Interviewer: What is the target, and where on it does the binder sit?

Designer: It is a toxin of the RelE/ParE family from Alphaproteobacteria, the toxic half of a bacterial toxin-antitoxin pair, and the sequence may be one domain of it. The site centres on the target's N-terminal stretch: Met1 in a loop, then the strand holding Glu3, Leu4 and Val5. Glu78 and Ala79 lie alongside. Helices supply Lys8 and Arg12 on one side, and Leu37, Glu38, Leu41 and Val42 on another. So the surface mixes greasy patches with charges of both signs.

Interviewer: For reference, here are the sequences. The target: MLELVITKPAERHLEAIAAWTIKHWGQAQLETYKGGLENALVALMNNPHIGQNASDVRIGYRKYFIQDYWIYYEVTREAVIVHAFLHGRQNPSEHL
The starting binder, a nanobody: QVQLQESGGGLVQPGGSLRLSCAASGFTFFTKAMRWYRQAPGEEREFVAFIFLRSGSTNYADSVKGRFTISRDNGKNTLYLQMNSLKPEDTAVYFCVARVGPLELSWGQGTQVTVSS

Computed backbone of the complex, before any changes:
Amino acid sequence: MLELVITKPAERHLEAIAAWTIKHWGQAQLETYKGGLENALVALMNNPHIGQNASDVRIGYRKYFIQDYWIYYEVTREAVIVHAFLHGRQNPSEHL
Amino acid sequence: QVQLQESGGGLVQPGGSLRLSCAASGFTFFTKAMRWYRQAPGEEREFVAFIFLRSGSTNYADSVKGRFTISRDNGKNTLYLQMNSLKPEDTAVYFCVARVGPLELSWGQGTQVTVSS
């Protein structure tokens, strides 16, 4: 299982998603989203190649879809590095 | 339960050196690396240095490369940060950090480093 690195930009994406989810859907929906996200991150840490190629966004990037959001990441020998959490309607080129 | 306790902070003149220590125990299976972060007053916590526990490979923030060295004791779960050529900008509370869940970091209590004439 690889180490997980969440970059500062990705942390800010998570904070924004959490704030938006609480405001529009409440705490129970946030907890459901967090649980799904945790499972996705564990899956990527165990097998980082289950995501799709995202080299069209940036060479070396991969993406994995969960609960209306894409996880954009890259894989090193020892870590999964998460660069962004973007809604499926967002343009990754504007946020990466 | 992860336990992290930093020590070795203090007051030092510009250009001086300090060595921080972190006594660590109770790692989870998510804990594959150890980290140093710092926080200056009124600022966000800032990444400083990272070491993979298995390989010993390291990574540093650009602001400290060449001046700081992260290391660990092979037998004692003790993490170190050797800080050389200290600058006033390095003044902060320094934290030892470990991942304990996919979205969860555990933080020590911190040790104050003050670089001042």

Designer: Residues are numbered sequentially along each chain, not by an antibody scheme. Everything here, structures and binding outcomes alike, comes from a structure prediction model; no assay has measured any of it.

Interviewer: How does the starting nanobody hold on?

Designer: In the model, CDR1 places Phe29 and Phe30 against target Met1, with Phe30 also reaching Val42. Lys32 and Ala33 make backbone hydrogen bonds to Glu3. Arg35, also in CDR1, and Arg99 in CDR3 each form a salt bridge with Glu3 and a hydrogen bond to the backbone of Leu4. In CDR2, Phe50 and Phe52 cover Glu3 and its neighbours, while Ser55 and Ser57 hydrogen-bond to Glu78. Pro102 and Leu103 of CDR3 lie on the Leu37–Val42 helix. Framework Glu44 pairs with Lys8 and Arg12. This is the first incumbent, the running best against which each step is compared.

Interviewer: Step one is S55Y, in CDR2. If this mutation were made, would predicted binding to the target suffer?

Designer: Yes, it is predicted to suffer. Ser55 hydrogen-bonds to target Glu78; Tyr55 only rests against that residue. Losing a polar link to a charged partner may be the cost. The incumbent stays.

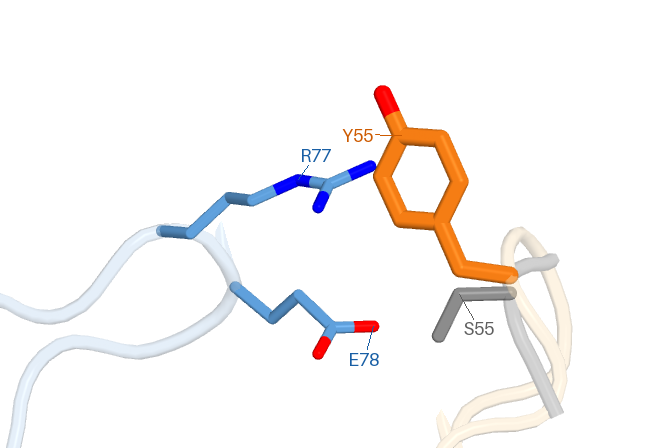
Binder mutation S55Y beside target residues Arg77 and Glu78, with the old side chain gray, the new one orange and the target's residues blue. Each close-up shows one of several predicted models, with close polar atoms joined by dashes; the text counts only contacts that most of the models share.

Interviewer: Step two is A33R/P102F, one mutation in CDR1 and one in CDR3. Does the model have the pair binding better or worse than the incumbent?

Designer: Far worse, by prediction. Ala33 is a small residue lying on Glu3 and hydrogen-bonding to it through its backbone, and Pro102 covers Glu38 and Val42. With both replaced, the model finds no binding arrangement it trusts. Two much bulkier side chains may not fit, but the pair cannot say which does the harm. Neither is kept.

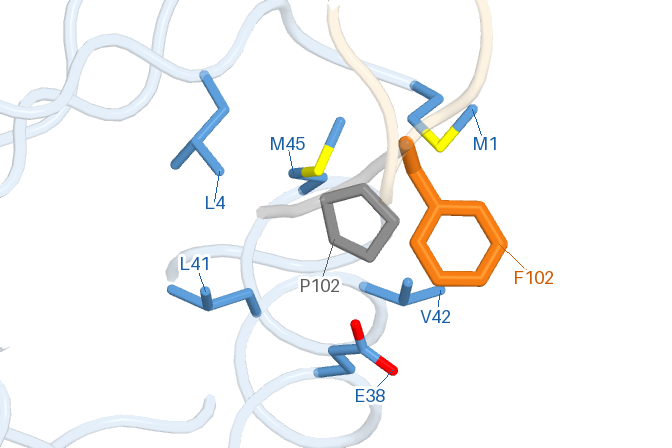
Binder mutation P102F, laid onto the earlier design's pose, near target residues Met1, Leu4, Glu38, Leu41, Val42 and Met45.

Interviewer: Step three is R35Y/F52W, in CDR1 and CDR2. Does this make the binder stick better, as far as the model can tell?

Designer: No, predicted binding becomes much worse. Arg35 gives a salt bridge to Glu3 and a hydrogen bond to the backbone of Leu4; Phe52 covers Glu3, Glu78 and Ala79. The double mutant has no reliable predicted pose. Tyrosine cannot replace arginine's positive charge, a likely part of the problem, though tryptophan at 52 may contribute. The incumbent is unchanged.

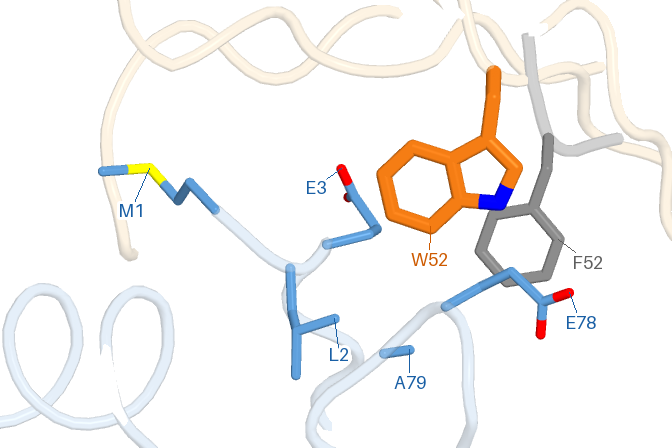
Binder mutation F52W near target residues Met1, Leu2, Glu3, Glu78 and Ala79.

Interviewer: Step four is a single CDR1 mutation, F29Q. Is predicted binding left intact?

Designer: Yes, and it is predicted to improve. Phe29 touches only Met1 in the starting model, and Gln29 still touches it. The listed contact is the same, so it doesn't explain the gain. What the prediction does show is that an aromatic ring isn't needed here. F29Q is carried forward in the new incumbent.

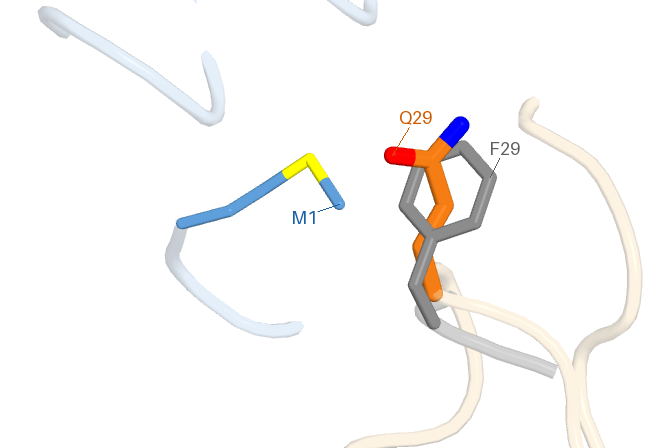
Binder mutation F29Q beside target residue Met1.

Interviewer: Step five is R99Y/L103V, both in CDR3. Is complex formation predicted to be favoured or disfavoured?

Designer: Strongly disfavoured. Arg99 holds Glu3 by a salt bridge, hydrogen-bonds to the backbone of Leu4 and lies against Leu4's side chain. Leu103 covers Leu37, Glu38 and Leu41. After the change, the model can't place the complex with confidence. Loss of the positive charge facing Glu3 is a plausible cause, but the smaller valine at 103 changes at the same time. Both are dropped.

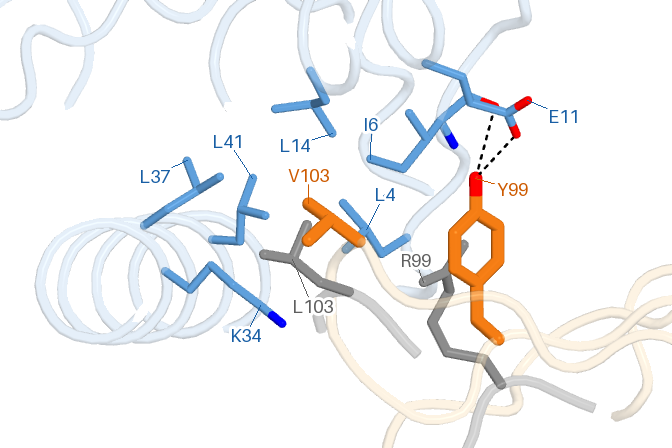
Binder mutations R99Y and L103V near target residues Leu4, Ile6, Glu11, Leu14, Lys34, Leu37 and Leu41.

Interviewer: Step six is F52H/S55H, two histidines in CDR2. Would predicted binding suffer?

Designer: Yes, severely. Phe52 spans Glu3, Glu78 and Ala79, whereas His52 keeps only Glu78. His55 leans on Glu78 where Ser55 had hydrogen-bonded to it. Elsewhere, binder Glu44 loses its salt bridge with Lys8, and Phe50 no longer meets Val5. A smaller, more polar ring at 52 probably covers this patch less well, but the two histidines aren't separated. The incumbent remains the F29Q design.

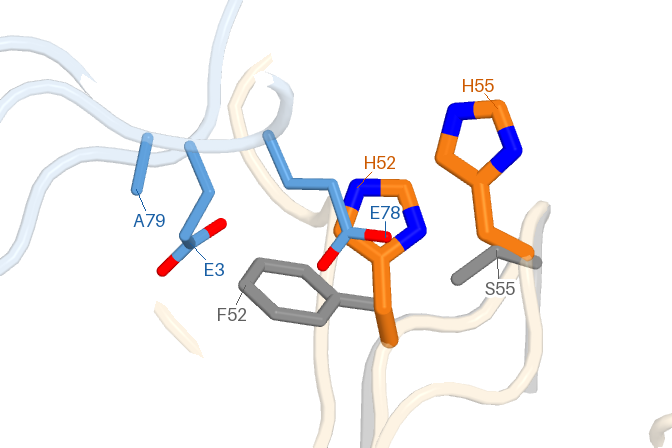
Binder mutations F52H and S55H near target residues Glu3, Glu78 and Ala79.

Interviewer: Step seven is F50R/S55Y. S55Y returns, now with a CDR2 partner and on the F29Q background. Does the model rank it better or worse than the incumbent?

Designer: Better, by prediction. Phe50 covers Glu3 and Val5; Arg50 keeps only Val5. Tyr55 gives up the serine's hydrogen bond to Glu78 but lies across both Arg77 and Glu78, and Phe52 now reaches Val5. That wider contact may help, yet S55Y alone is predicted to hurt the starting design, so the gain belongs to the combination. Both mutations are carried forward.

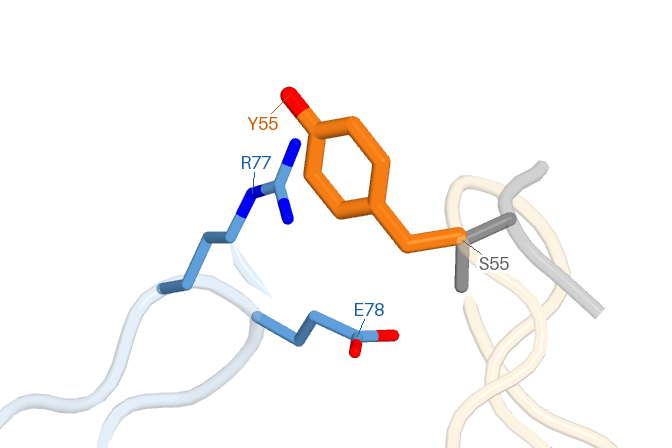
Binder mutation S55Y near target residues Arg77 and Glu78.

Interviewer: Step eight is K32R, in CDR1. Does it make the binder stick better, in prediction?

Designer: No, predicted binding stays roughly where it was. Lys32 touches Met1 and Glu3 and makes a backbone hydrogen bond to Glu3; Arg32 does all of that too. Both side chains are long and positively charged, which suits a neighbour like Glu3. With no gain, the incumbent keeps its lysine.

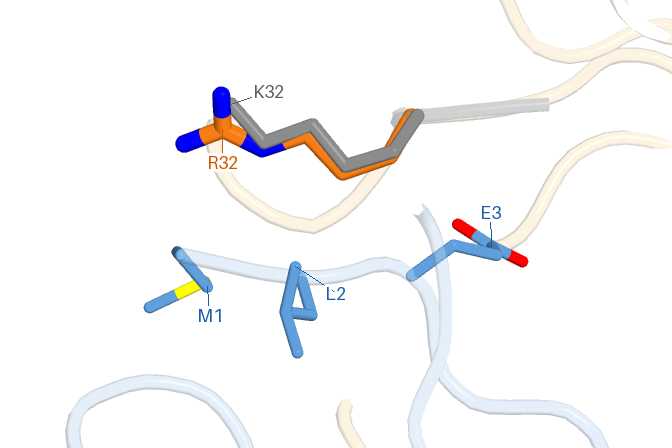
Binder mutation K32R near target residues Met1, Leu2 and Glu3.

Interviewer: Step nine is at the same position: K32P. Does that leave predicted binding intact?

Designer: No, it is badly impaired in the prediction. Pro32 still touches Glu3, but the contact with Met1 and the backbone hydrogen bond to Glu3 are gone. Arg99, in a different loop, also loses its salt bridge with Glu3. Proline is uncharged and makes the backbone rigid, so it probably disturbs how CDR1 sits. Lysine stays.

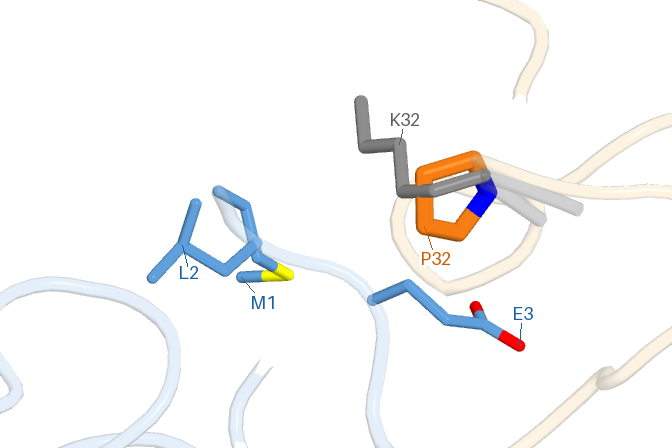
Binder mutation K32P near target residues Met1, Leu2 and Glu3.

Interviewer: Step ten is R50I/F52Y, both in CDR2. Is complex formation predicted to be favoured or disfavoured?

Designer: Favoured. Oddly, the local contacts shrink: Ile50 makes only a faint contact with Val5, where Arg50 had lain against it, and Tyr52 keeps Glu3, Glu78 and Ala79 but gives up Val5. Across the interface, Leu103 gains Lys34. These changes don't clearly explain the improvement, and the step alone can't divide the credit. Both mutations join the incumbent.

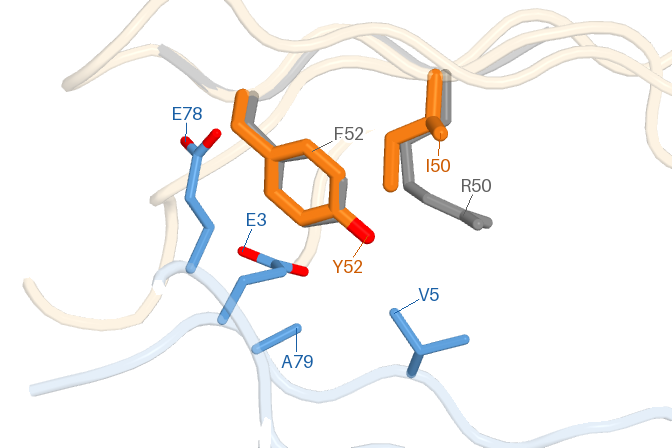
Binder mutations R50I and F52Y near target residues Glu3, Val5, Glu78 and Ala79.

Interviewer: Step eleven is L103N, in CDR3. Would predicted binding suffer?

Designer: Yes, it is predicted to suffer. Leu103 sits firmly on Lys34, Leu37, Glu38 and Leu41. Asn103 makes only weak contacts, with Ile6, Leu14, Leu37, Glu38 and Leu41. A polar side chain is probably a poor match for the leucines here. This is a single mutation, so the loss can be assigned to it. Leucine stays.

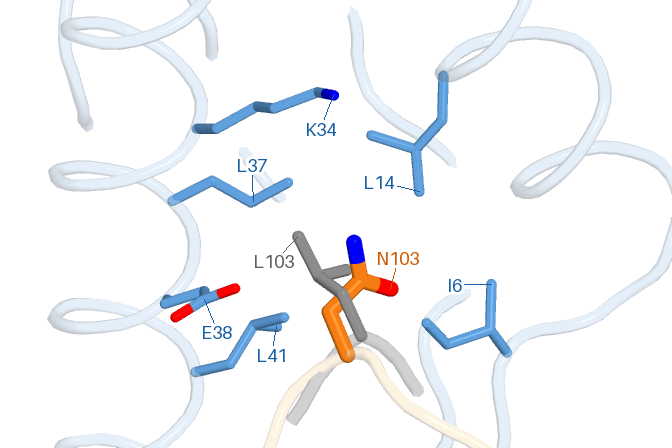
Binder mutation L103N near target residues Ile6, Leu14, Lys34, Leu37, Glu38 and Leu41.

Interviewer: Step twelve is F30W/R99V, spanning CDR1 and CDR3. Better or worse than the incumbent, in the model's view?

Designer: Much worse, by prediction. Phe30 now covers Met1, Val42 and Met45, and Arg99 still holds Glu3 and Leu4. Once both change, no dependable pose emerges. Valine carries no charge to pair with Glu3, a likely factor, but the larger ring at 30 can't be cleared of blame. The incumbent stands.

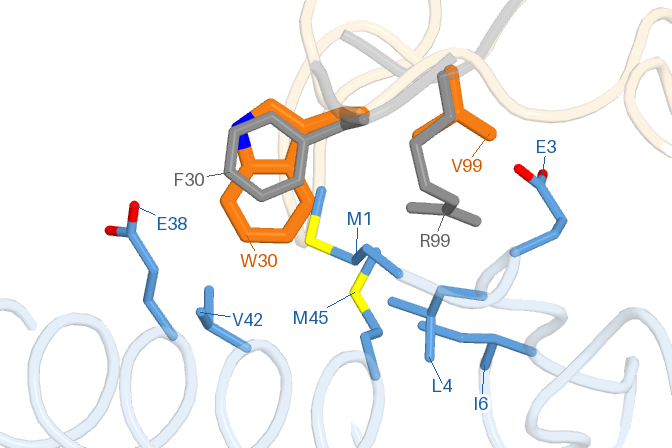
Binder mutations F30W and R99V near target residues Met1, Glu3, Leu4, Ile6, Glu38, Val42 and Met45.

Interviewer: Step thirteen, Y52F, puts the original phenylalanine back in CDR2. Does it improve predicted binding?

Designer: No, predicted binding is about equal. Phe52 keeps Glu3, Glu78 and Ala79 and regains Val5, while Leu103 loses Lys34. The tyrosine's hydroxyl seems to matter little. This also sheds light on step ten: without F52Y the gain largely remains, so R50I appears to carry most of it. Tyr52 stays in the incumbent.

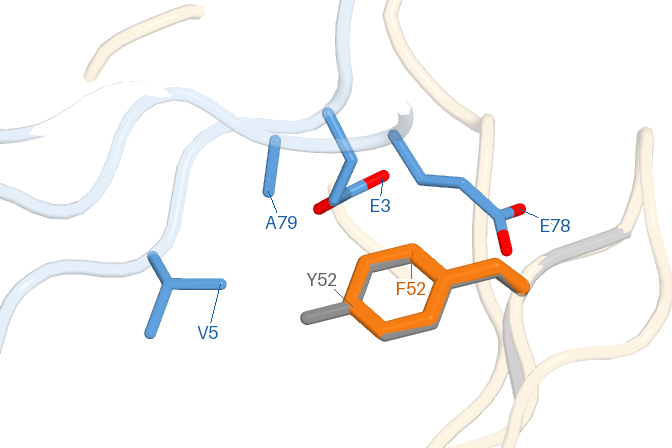
Binder mutation Y52F near target residues Glu3, Val5, Glu78 and Ala79.

Interviewer: Step fourteen is R35K/R99Y, changing both arginines that face Glu3. Is predicted binding left intact?

Designer: No, it is heavily impaired in the prediction. Each arginine forms a salt bridge with Glu3 and a hydrogen bond to the backbone of Leu4. With lysine and tyrosine instead, the predicted complex has no trustworthy geometry. Lysine keeps the charge at 35 but tyrosine removes it at 99, so the second change may weigh more; the pair can't prove it. Both arginines stay.

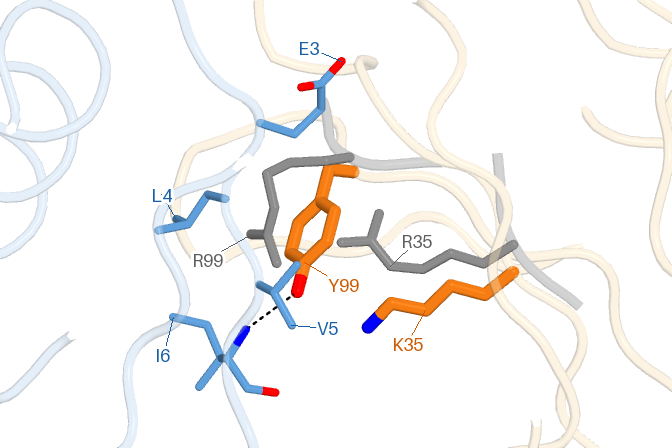
Binder mutations R35K and R99Y near target residues Glu3, Leu4, Val5 and Ile6.

Interviewer: Step fifteen is F30Y/Y55S, in CDR1 and CDR2. Is complex formation predicted to be favoured or disfavoured?

Designer: Neither; it is predicted to be about the same. Tyr30 keeps Met1 and Val42 but loses Met45. Ser55 swaps the tyrosine's contacts with Arg77 and Glu78 for a hydrogen bond to Glu78. Tyrosine is still a large aromatic, which may be why 30 tolerates it, though two small effects could also be cancelling. The incumbent is unchanged.

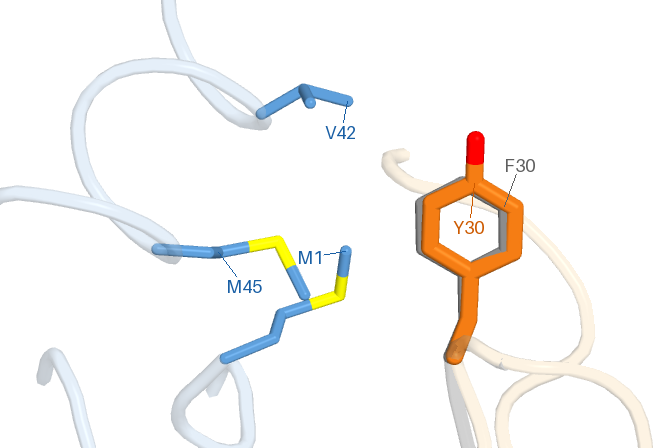
Binder mutation F30Y near target residues Met1, Val42 and Met45.

Interviewer: Step sixteen is Y55F, in CDR2. Would predicted binding suffer?

Designer: No, it is expected to hold steady. Phe55 lies on Arg77 and Glu78 just as Tyr55 does. The ring is retained and only the hydroxyl goes, so that group probably adds little. Tyr55 stays.

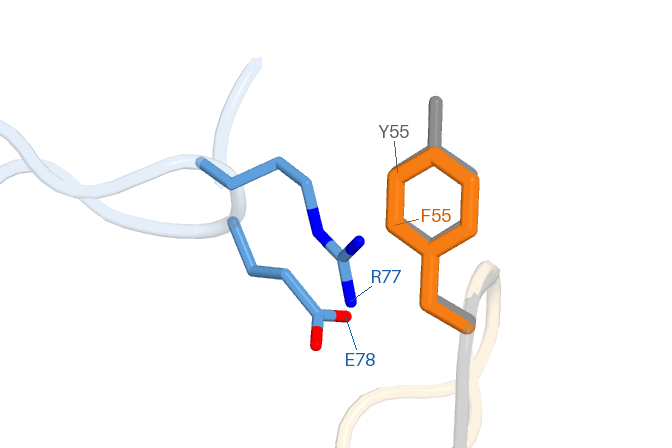
Binder mutation Y55F near target residues Arg77 and Glu78.

Interviewer: Step seventeen is F30K/L103H, in CDR1 and CDR3. Better or worse than the incumbent, by prediction?

Designer: Far worse. Phe30 covers Met1, Val42 and Met45, and Leu103 covers Lys34, Leu37, Glu38 and Leu41. The model has no confident answer for how the double mutant would dock. Both changes put polar groups against largely greasy patches, a plausible reason, with the blame unshared between them. Neither is kept.

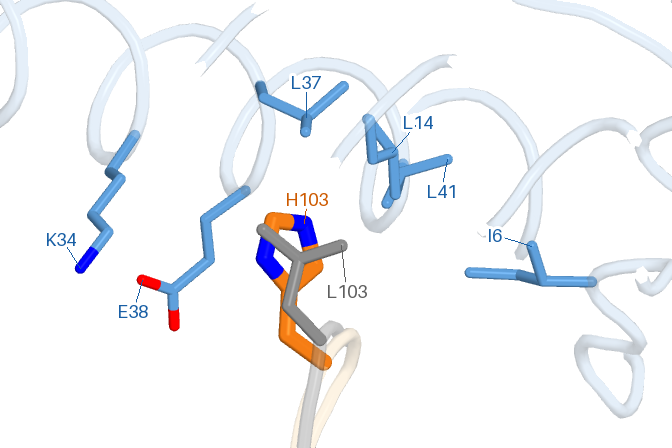
Binder mutation L103H near target residues Ile6, Leu14, Lys34, Leu37, Glu38 and Leu41.

Interviewer: Step eighteen is T31K/R35H, both in CDR1. Does it make the binder stick better in the prediction?

Designer: No, predicted binding is much worse. Residue 31 only grazes Glu3, before and after. His35 keeps a hydrogen bond to Glu3 but loses the salt bridge and the link to Leu4's backbone. Arg99 loses its salt bridge too, and Leu103 loses Lys34, while Pro102 gains Leu41. The weakened hold on Glu3 is the likeliest reason, though T31K is not tested separately.

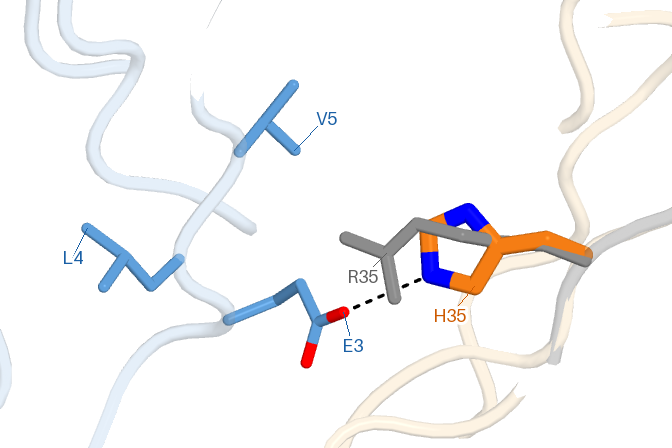
Binder mutation R35H near target residues Glu3, Leu4 and Val5.

Interviewer: Which design is the overall best?

Designer: The incumbent from step ten, which carries F29Q/F50I/F52Y/S55Y relative to the start. It is predicted to bind far better than the starting nanobody, with a confidently modelled interface. Whether it binds in reality is unknown. Its sequence: QVQLQESGGGLVQPGGSLRLSCAASGFTQFTKAMRWYRQAPGEEREFVAIIYLRYGSTNYADSVKGRFTISRDNGKNTLYLQMNSLKPEDTAVYFCVARVGPLELSWGQGTQVTVSS

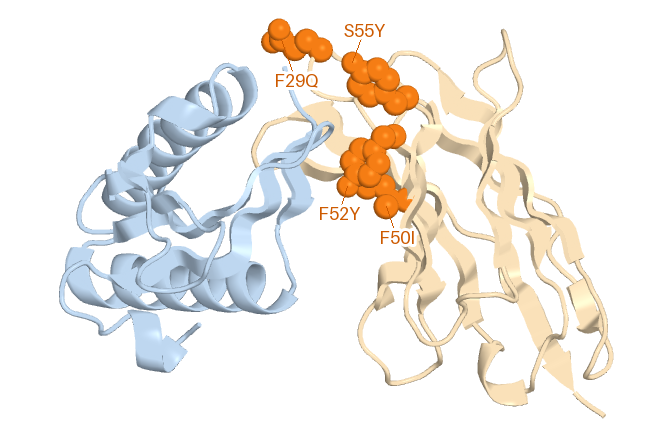
The whole final complex, with the target pale blue, the binder pale orange, and the side chains that differ from the start shown as orange spheres.

Interviewer: What does this target want from a binder?

Designer: Above all, the predictions favor positive charge facing Glu3. Arg35 and Arg99 both supply it and both also bond to Leu4's backbone. Every replacement tried at either position comes out far worse, though always alongside another mutation. At 32, lysine and arginine serve equally, while proline is to be avoided.

Next come the greasy contacts. Position 103 favors leucine: asparagine alone is worse, and valine and histidine appear only in failing pairs. Position 30 favors an aromatic of moderate size; phenylalanine works and tyrosine seems tolerated, while tryptophan and lysine occur only in failing pairs. Position 52 accepts phenylalanine or tyrosine equally, with histidine and tryptophan both suspect.

Some positions are more forgiving. At 29, glutamine is favored over phenylalanine. At 50, isoleucine looks better than arginine, for reasons the contacts don't reveal. At 55, tyrosine and phenylalanine are equivalent, and serine may do as well, so its value depends on its surroundings.

Ala33 and Pro102 are best left alone, since their only test, together and with bulky replacements, fails. Glu44, facing Lys8, and Ser57, bonded to Glu78, are never mutated here; keeping them is sensible, but their importance is untested.